Nanobody mutations at the DprA interface

The target is DNA processing protein DprA from Alphaproteobacteria: MLSIDAAAANDRGPRINYAGDLNILGRPAIAVIGARDASEDGKHRSYQLGKQLASRGITVVSGLAAGIDRNALEGAIQAGGKVAAVIGTPIDTAYPAANKRLQELIAANHLLVSQFPNGSRVFPSNFPARNRTMAALTDASVIIEASESSGTLHQAAECKRLGRWLVIAKNMLDNHRAEWPKKFLSYEKCHVLVNTDKLLEAVYGI

The starting nanobody, numbered sequentially rather than by an antibody scheme: QVQLQESGGGLVQPGGSLRLSCAASGTFSPNSYLGWYRQAPGKERELVASISSSYITVYAESVEGRFTISRDNVKNTLYLQMNSLKPEDTAMYYCRDQRSESWGQGTQVTVSS

In silico complex, binder last:
């Protein structure tokens, strides 16, 4: 008979609430995330990657934060693809408020998910937890731009812990001001983003 | 190339319970999302419940509070506990390993008075 302590420690996870089309969850999915205050170049790259992934039939996932997250979702939607947003608030609460309309569109026509029950209070700790859940729900997470203090690094660490693909934008490796990528380069499922074709080859084997 | 075999379906009265099992021929794909889907005659196959390798779960609204998905990674078996069954739950139920894109052959659940 197996130990109850070992089984209990490894067989619990959050239950997800949702709005929209739950069948989206069963499709190949890649998260595209990064800084809320991203550069214009970063926003553009995020938008284009969202479009490219969507045109290849990949569900684009993000946290519906400002900056990288929002631009990835907008790009995928513009390309006629499907998206999912994994948020740190209850389903009926928008944060940031500026993304409320996009959140409503996603809830109506795509997939909006949250591990936080309706009526619950929003805590700062929700957002690292949401990032870990996003890693668990996707095949890969792409970080377009992130600083040493970025919350997206919780998602990078979770990718490694779970054996999910972690994808780092090439320019993050060329930036001497960002040291965080170095601790992930030895991870066997760490891919440096060159183009979408190479990304999909790495994650899905074409 | 995981082979999946569902069992546990059958005929049950409304309000009754069934427990579906899905056994893998080896191990489930590492880090795979496992799911129960169902398909009623004339309808598209729909996701009923899903569980990740880290035990994150999600349920279709129509089964919320009535169904419970679980997995046993030692036995490589996926379960669906179905309580308070309704005639609308009548369907062929399929197990899926998302990463391998494998499906089982299905097990019929019929809820009828």
């Amino acid at each position: 008979m197996l130990s109850i302590d070992a089984a209990a420690a490894n067989d619990r996870g959050p239950r997800i609430n949702y709005a929209g089309d739950l069948n989206i969850l069963g499709r190949p999915a890649i998260a595209v995330i990064g800084a809320r205050d991203a550069s214009e170049d970063g926003k553009h790259r995020s938008y284009q990657l969202g479009k490219q992934l969507a045109s290849r039939g990949i569900t684009v996932v993000s946290g519906l934060a400002a900056g990288i997250d929002r631009n990835a979702l907008e790009g995928a939607i513009q390309a006629g693809g499907k998206v999912a947003a994994v948020i740190g608030t209850p389903i009926d609460t928008a944060y940031p408020a500026a993304n409320k309309r996009l959140q409503e569109l996603i809830a109506a026509n795509h997939l909006l998910v949250s591990q936080f029950p309706n009526g619950s209070r929003v805590f700062p700790s929700n957002f690292p937890a949401r990032n870990r859940t996003m890693a668990a729900l996707t095949d890969a997470s792409v970080i377009i731009e992130a600083s040493e203090s970025s919350g997206t690094l919780h998602q990078a660490a979770e990718c490694k812990r779970l054996g999910r693909w972690l994808v780092i934008a090439k320019n993050m490796l060329d930036n001497h001001r960002a040291e965080w990528p170095k601790k992930f380069l030895s991870y066997e499922k760490c891919h440096v983003l060159v183009n979408t074709d190479k990304l999909l080859e790495a994650v899905y084997g074409i | 190339q995981v082979q999946l075999q569902e069992s546990g379906g059958g005929l049950v009265q409304p309000g009754g319970s069934l427990r579906l099992s899905c056994a893998a021929s080896g191990t489930f794909s590492p880090n795979s999302y496992l799911g129960w889907y169902r398909q009623a005659p004339g309808k598209e196959r729909e996701l009923v419940a899903s569980i990740s390798s880290s035990y994150i779960t999600v349920y279709a609204e129509s089964v919320e509070g009535r169904f419970t998905i679980s997995r046993d990674n030692v036995k490589n078996t996926l379960y669906l506990q179905m309580n308070s069954l309704k005639p609308e739950d009548t369907a062929m139920y399929y197990c899926r390993d998302q990463r391998s894109e494998s499906w089982g052959q299905g097990t019929q659940v019929t809820v009828s008075s």

The nanobody's CDR2 pairs backbone to backbone with the target loop from Gly13 to Ile16. Nearby, the target presents a hydrophobic patch of Ile16, Leu22, Leu25 and Leu137, along with charged Arg15, Arg164 and Asp139. All structures and outcomes here are computed, not measured. Each mutant is made from the best design so far, the incumbent, and compared with it.

1. Y55G+I56W. In CDR2, Tyr55 lies against target Asp11 and Arg12, and Ile56 nestles among target Pro14, Ile16, Thr133, Ala136 and Leu137. With these mutations, the incumbent is predicted to remain much the better binder. No reliable pose emerges; tryptophan may be too large here, though the mutations cannot be separated.

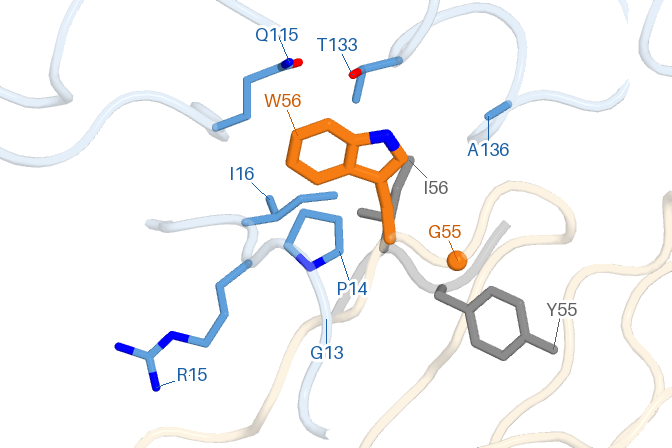
Y55G+I56W near target Gly13, Pro14, Ile16 and Thr133, with old side chains gray, new ones orange and target residues blue. Here and below, any dashes link polar atoms that lie close in one sampled model; only those that persist from model to model count as bonds in the text.

2. Y55S+R99F. Tyr55 rests on the target loop, while Arg99 in CDR3 forms a salt bridge with target Asp139. Predicted affinity falls steeply. The mutant cannot be placed with confidence, so loss of the charge pair is only a plausible cause.

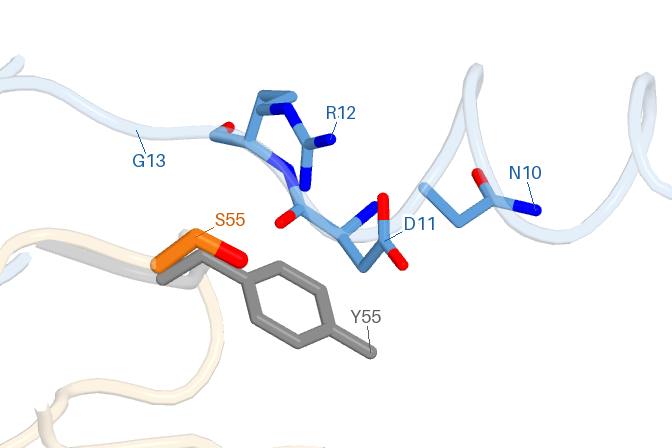
Y55S, overlaid on the earlier pose, beside target Asp11, Arg12 and Gly13.

3. S53W+R96W. Ser53 in CDR2 hydrogen-bonds to target Arg164, and Arg96 in CDR3 to the backbone of target Gly26. This is probably a far worse binder. Its pose is uncertain, but either bulky ring could disrupt a polar contact.

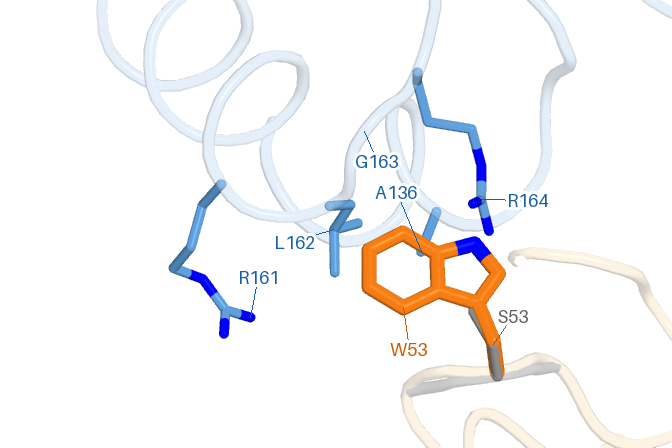
S53W, overlaid on the earlier pose, near target Leu162 and Arg164.

4. Y33M+E101K. Tyr33 in CDR1 sits on target Leu25 and Leu137; Glu101 in CDR3 has no lasting contact. With this pair, the incumbent is predicted to be far outperformed, and both mutations carry forward. Met33 touches target Leu137, while Lys101 stays free. A flexible side chain may fit the patch better than a ring, although the charge reversal could also contribute.

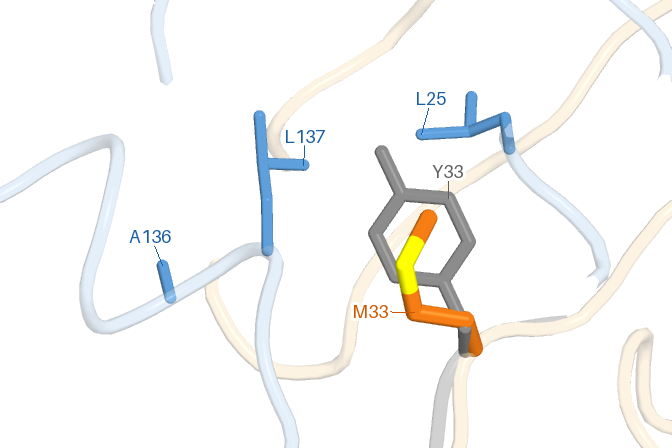
Y33M with target Leu25, Ala136 and Leu137.

5. N31T. Asn31 in CDR1 leans on target Arg164. Predicted affinity is essentially unchanged, so the incumbent stays. Threonine makes the same contact, suggesting that either small polar residue serves.

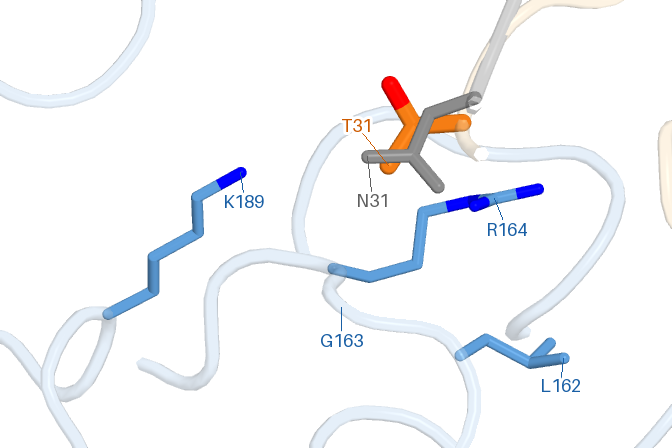
N31T near target Leu162, Gly163 and Arg164.

6. Y59R. Tyr59 in CDR2 lies against target Arg15. The mutant is probably a worse binder. Arg59 brings its positive charge close to that arginine, presumably replacing useful packing with repulsion.

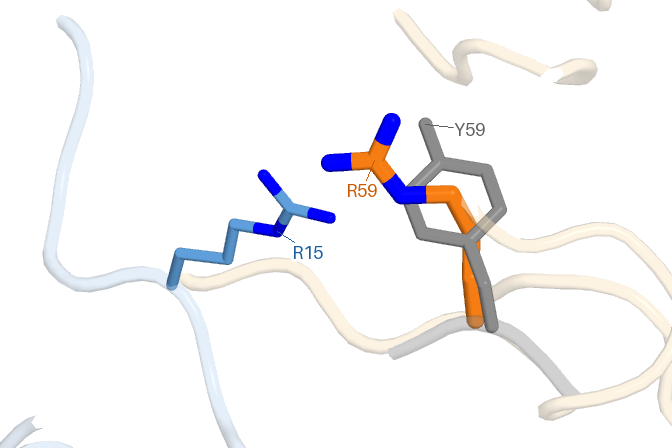
Y59R beside target Arg15.

7. S53Y+Q98E. Ser53 hydrogen-bonds to target Arg164; Gln98 in CDR3 touches target Gly26 and bonds to the Leu25 backbone. If both change, the incumbent is expected to bind far better than the mutant. Tyr53 finds no stable partner, and Glu98 retains only the Gly26 contact. Glutamate cannot donate a hydrogen bond to a carbonyl, but either lost bond may matter.

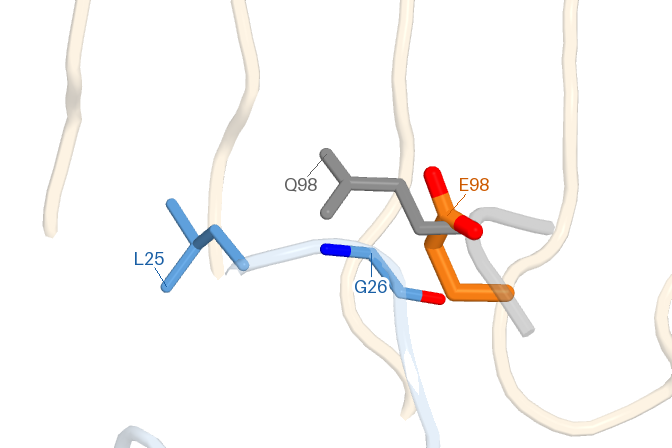
Q98E beside target Leu25 and Gly26.

8. M33L+Y59D. Met33 contacts target Leu137, and Tyr59 target Arg15. Predicted affinity improves, and this becomes the incumbent. Leu33 settles on target Leu22 and Leu25, while Asp59 forms a salt bridge with Arg15. Binder Leu47 and Val58 let go of Leu22, and binder Asn31 and Gln98 gain hydrogen bonds. Charge pairing fits the Y59R result, though leucine may share the credit.

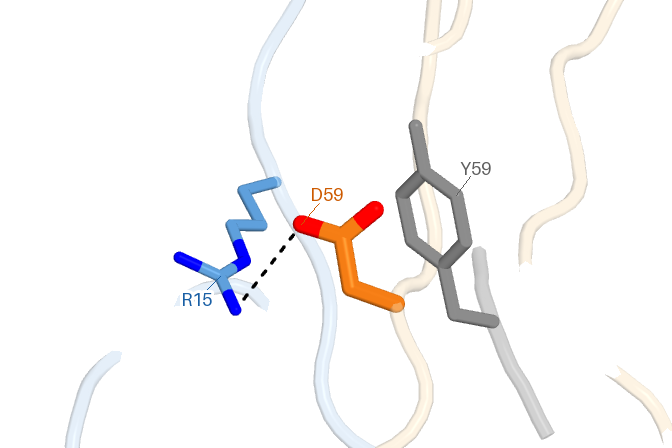
Y59D beside target Arg15.

9. D59W+R99E. Asp59 pairs with target Arg15; Arg99 pairs with target Asp139 and also contacts Arg27. This is probably a much poorer binder. The pose shifts, Trp59 merely rests on Arg15, and Glu99 reaches target Lys189. That new salt bridge apparently cannot make up for those lost.

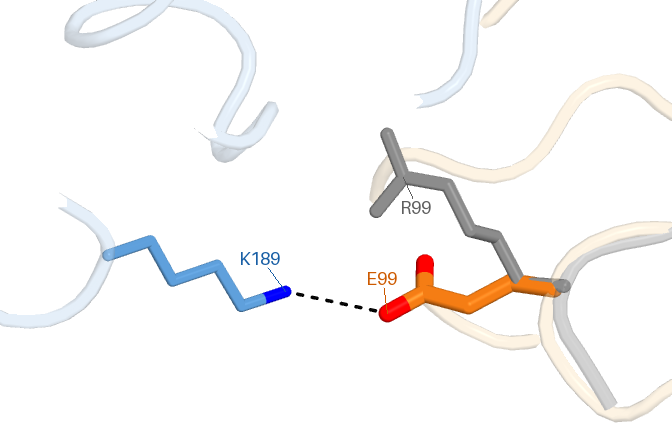
R99E near target Lys189, with the old binder overlaid on the new pose.

10. S54T+Y55A. Ser54 in CDR2 only grazes the target, while Tyr55 covers target Asp11 and Arg12. With these mutations, the incumbent is predicted to be matched, and it stays. Thr54 meets target Ala136 and Leu162; Ala55 keeps the Arg12 contact and the backbone bond to target Gly13. The ring seems dispensable, unless threonine compensates for it.

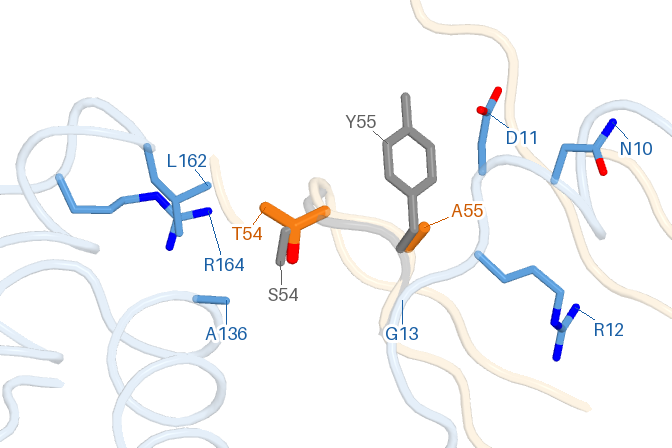
S54T+Y55A near target Arg12, Gly13, Ala136 and Leu162.

11. S54E+R99E. Ser54 brushes target residues including Ala136 and Leu162, and Arg99 engages target Arg27 and Asp139. Predicted affinity drops sharply. There is no dependable pose to explain it, although R99E, shared with mutant 9, makes an acid near Asp139 a suspect.

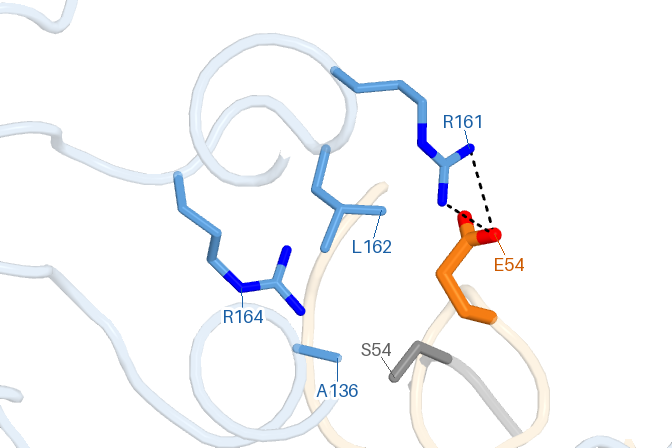
S54E near target Ala136, Arg161, Leu162 and Arg164.

12. L33W. Leu33 sits on target Leu22 and Leu25. The mutant probably binds far less well. Tryptophan reaches target Ile16, Leu25 and Leu137, but the pose moves and binder Ser53 and Gln98 lose hydrogen bonds. The ring likely needs more room than the patch offers.

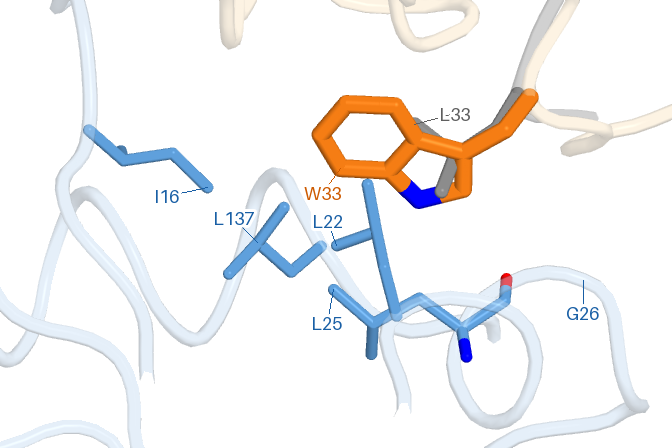
L33W among target Ile16, Leu22, Leu25 and Leu137.

13. Q98R. Gln98 now hydrogen-bonds to target Asn23 and touches Gly26. With arginine here, the incumbent is predicted to be outperformed, and Q98R carries forward. In a shifted pose, Arg98 bonds to the backbones of target Leu25 and Leu137, lies along Gly26 and Arg27, and forms a salt bridge with Asp139. Its length and positively charged hydrogen-bond donors appear well suited to this cluster of oxygens.

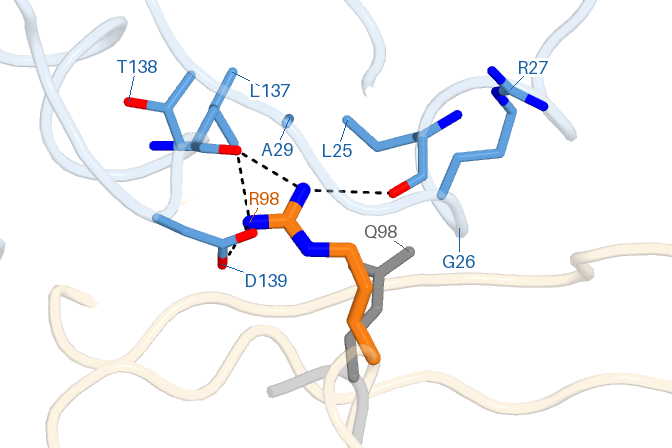
Q98R near target Leu25, Arg27, Leu137 and Asp139, with the old binder overlaid on the new pose.

14. V58M. Val58 in CDR2 fits against target Ile16, Tyr18 and Leu22. Predicted affinity declines greatly. Methionine adds target Leu25 and Val113, but binder Ile56 leaves target Pro14 and binder Asn31 loses its bond to target Gly163. The longer side chain may wedge its neighbours away.

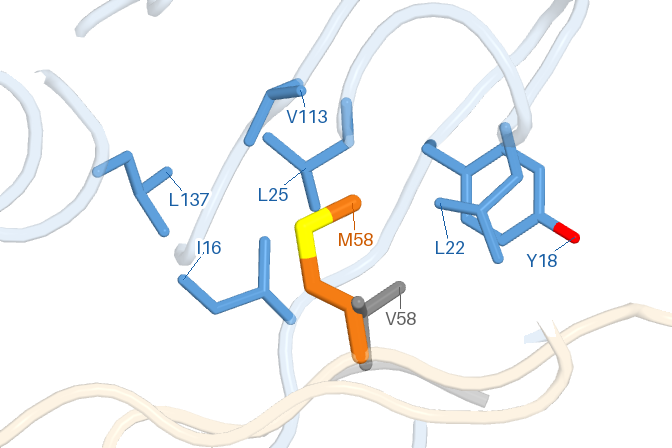
V58M among target Ile16, Tyr18, Leu22, Leu25 and Val113.

15. P30L+Y55F. The backbone of Pro30 in CDR1 bonds to target Arg164, and Tyr55 lies on target Asp11 and Arg12. This is probably a neutral change, and it is not kept. Phe55 preserves tyrosine's contacts, so the hydroxyl looks unnecessary. Leu30 disengages and binder Asn31 loses its bond to target Gly163, with little apparent net cost.

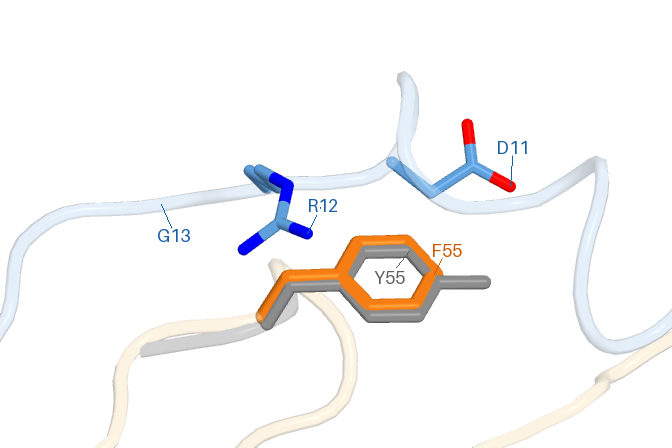
Y55F beside target Asp11, Arg12 and Gly13.

16. S50Y. Ser50 in CDR2 just reaches target Leu25. If tyrosine goes in, the incumbent is expected to remain the better binder. Tyr50 presses on Leu25 while binder Leu33 and Leu47 lose it, suggesting that the ring displaces existing packing.

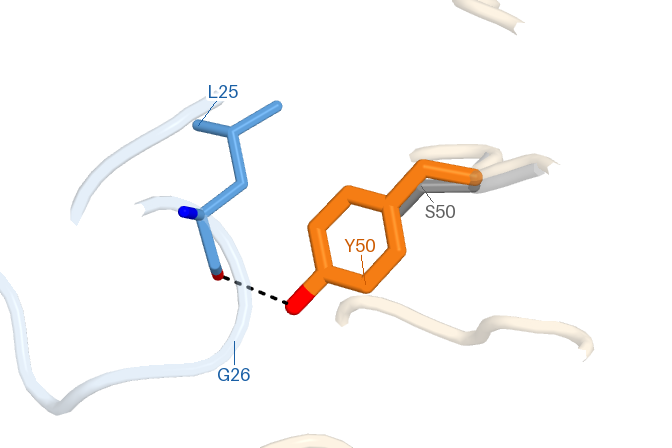
S50Y beside target Leu25 and Gly26.

17. S32D+R98Y. Ser32 in CDR1 skims target Arg164, while Arg98 links the target backbone and Asp139. Predicted affinity is far lower. Asp32 has no steady partner, Tyr98 touches only target Gly26, and binder Arg99 loses target Asp139 and Val203. Removing the arginine's network is the likelier cause, though S32D is not tested alone.

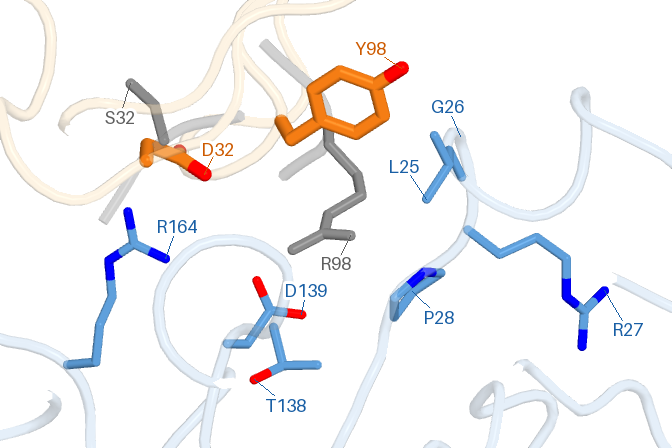
S32D+R98Y with target Gly26, Arg27, Asp139 and Arg164.

18. I56V+R98D. Ile56 contacts target Pro14, Ile16 and Thr133, and Arg98 holds the target backbone and Asp139. This is probably a weaker binder. The pose shifts, Val56 trades Thr133 for target Leu137, and Asp98 keeps only target Gly26. Binder Arg99 regains its salt bridge to Asp139, perhaps cushioning the loss of Arg98; valine's share is unclear.

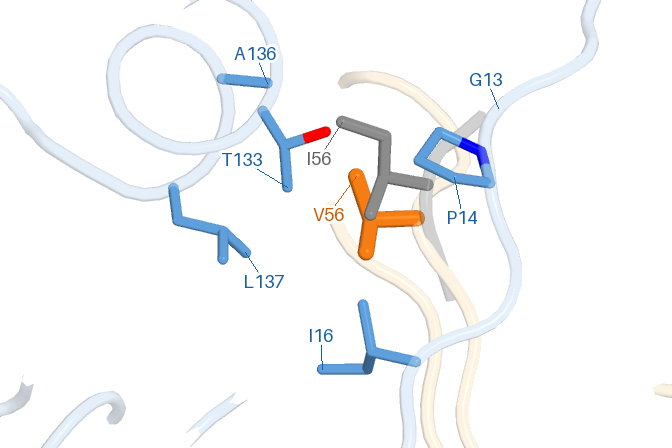
I56V among target Pro14, Ile16, Thr133 and Leu137.

The best design is mutant 13, which carries Y33L+Y59D+Q98R+E101K and is predicted to bind far better than the start: QVQLQESGGGLVQPGGSLRLSCAASGTFSPNSLLGWYRQAPGKERELVASISSSYITVDAESVEGRFTISRDNVKNTLYLQMNSLKPEDTAMYYCRDRRSKSWGQGTQVTVSS

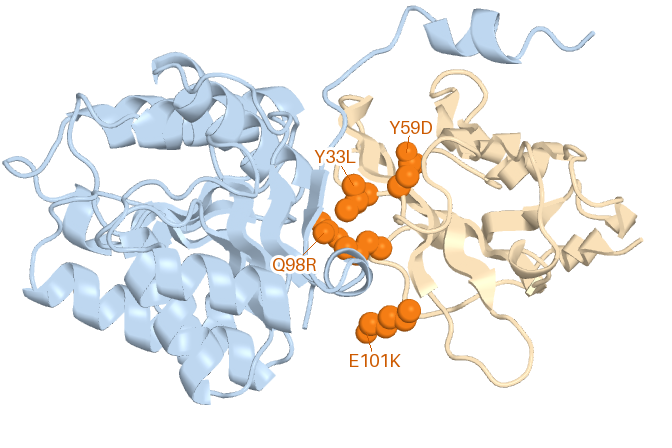
The final complex, with the target pale blue, the binder pale orange and side chains that differ from the start as orange spheres.

For this target, the predictions favor a binder that keeps CDR2 paired with the loop through the backbones of residues 55 and 57. They favor covering the hydrophobic patch with modest aliphatic side chains: binder Leu33, Ile56, Val58 and framework Leu47. Around the patch they favor complementary polar groups, with Asp59 facing target Arg15, a small Ser53 bonding to target Arg164, and Arg98 and Arg99 beside target Asp139. Of the retained mutations, only Q98R is shown to help alone, and Lys101 has no evident interface role. Binder positions 30, 31, 54 and 55 appear to tolerate some variation.

The predictions disfavor extra bulk at binder positions 33, 50 and 58, even where it adds contacts, and positive charge at 59. Less certainly, because the evidence comes from paired mutations, they also disfavor large rings at 53 or 56 and acidic or aromatic residues at 98 or 99.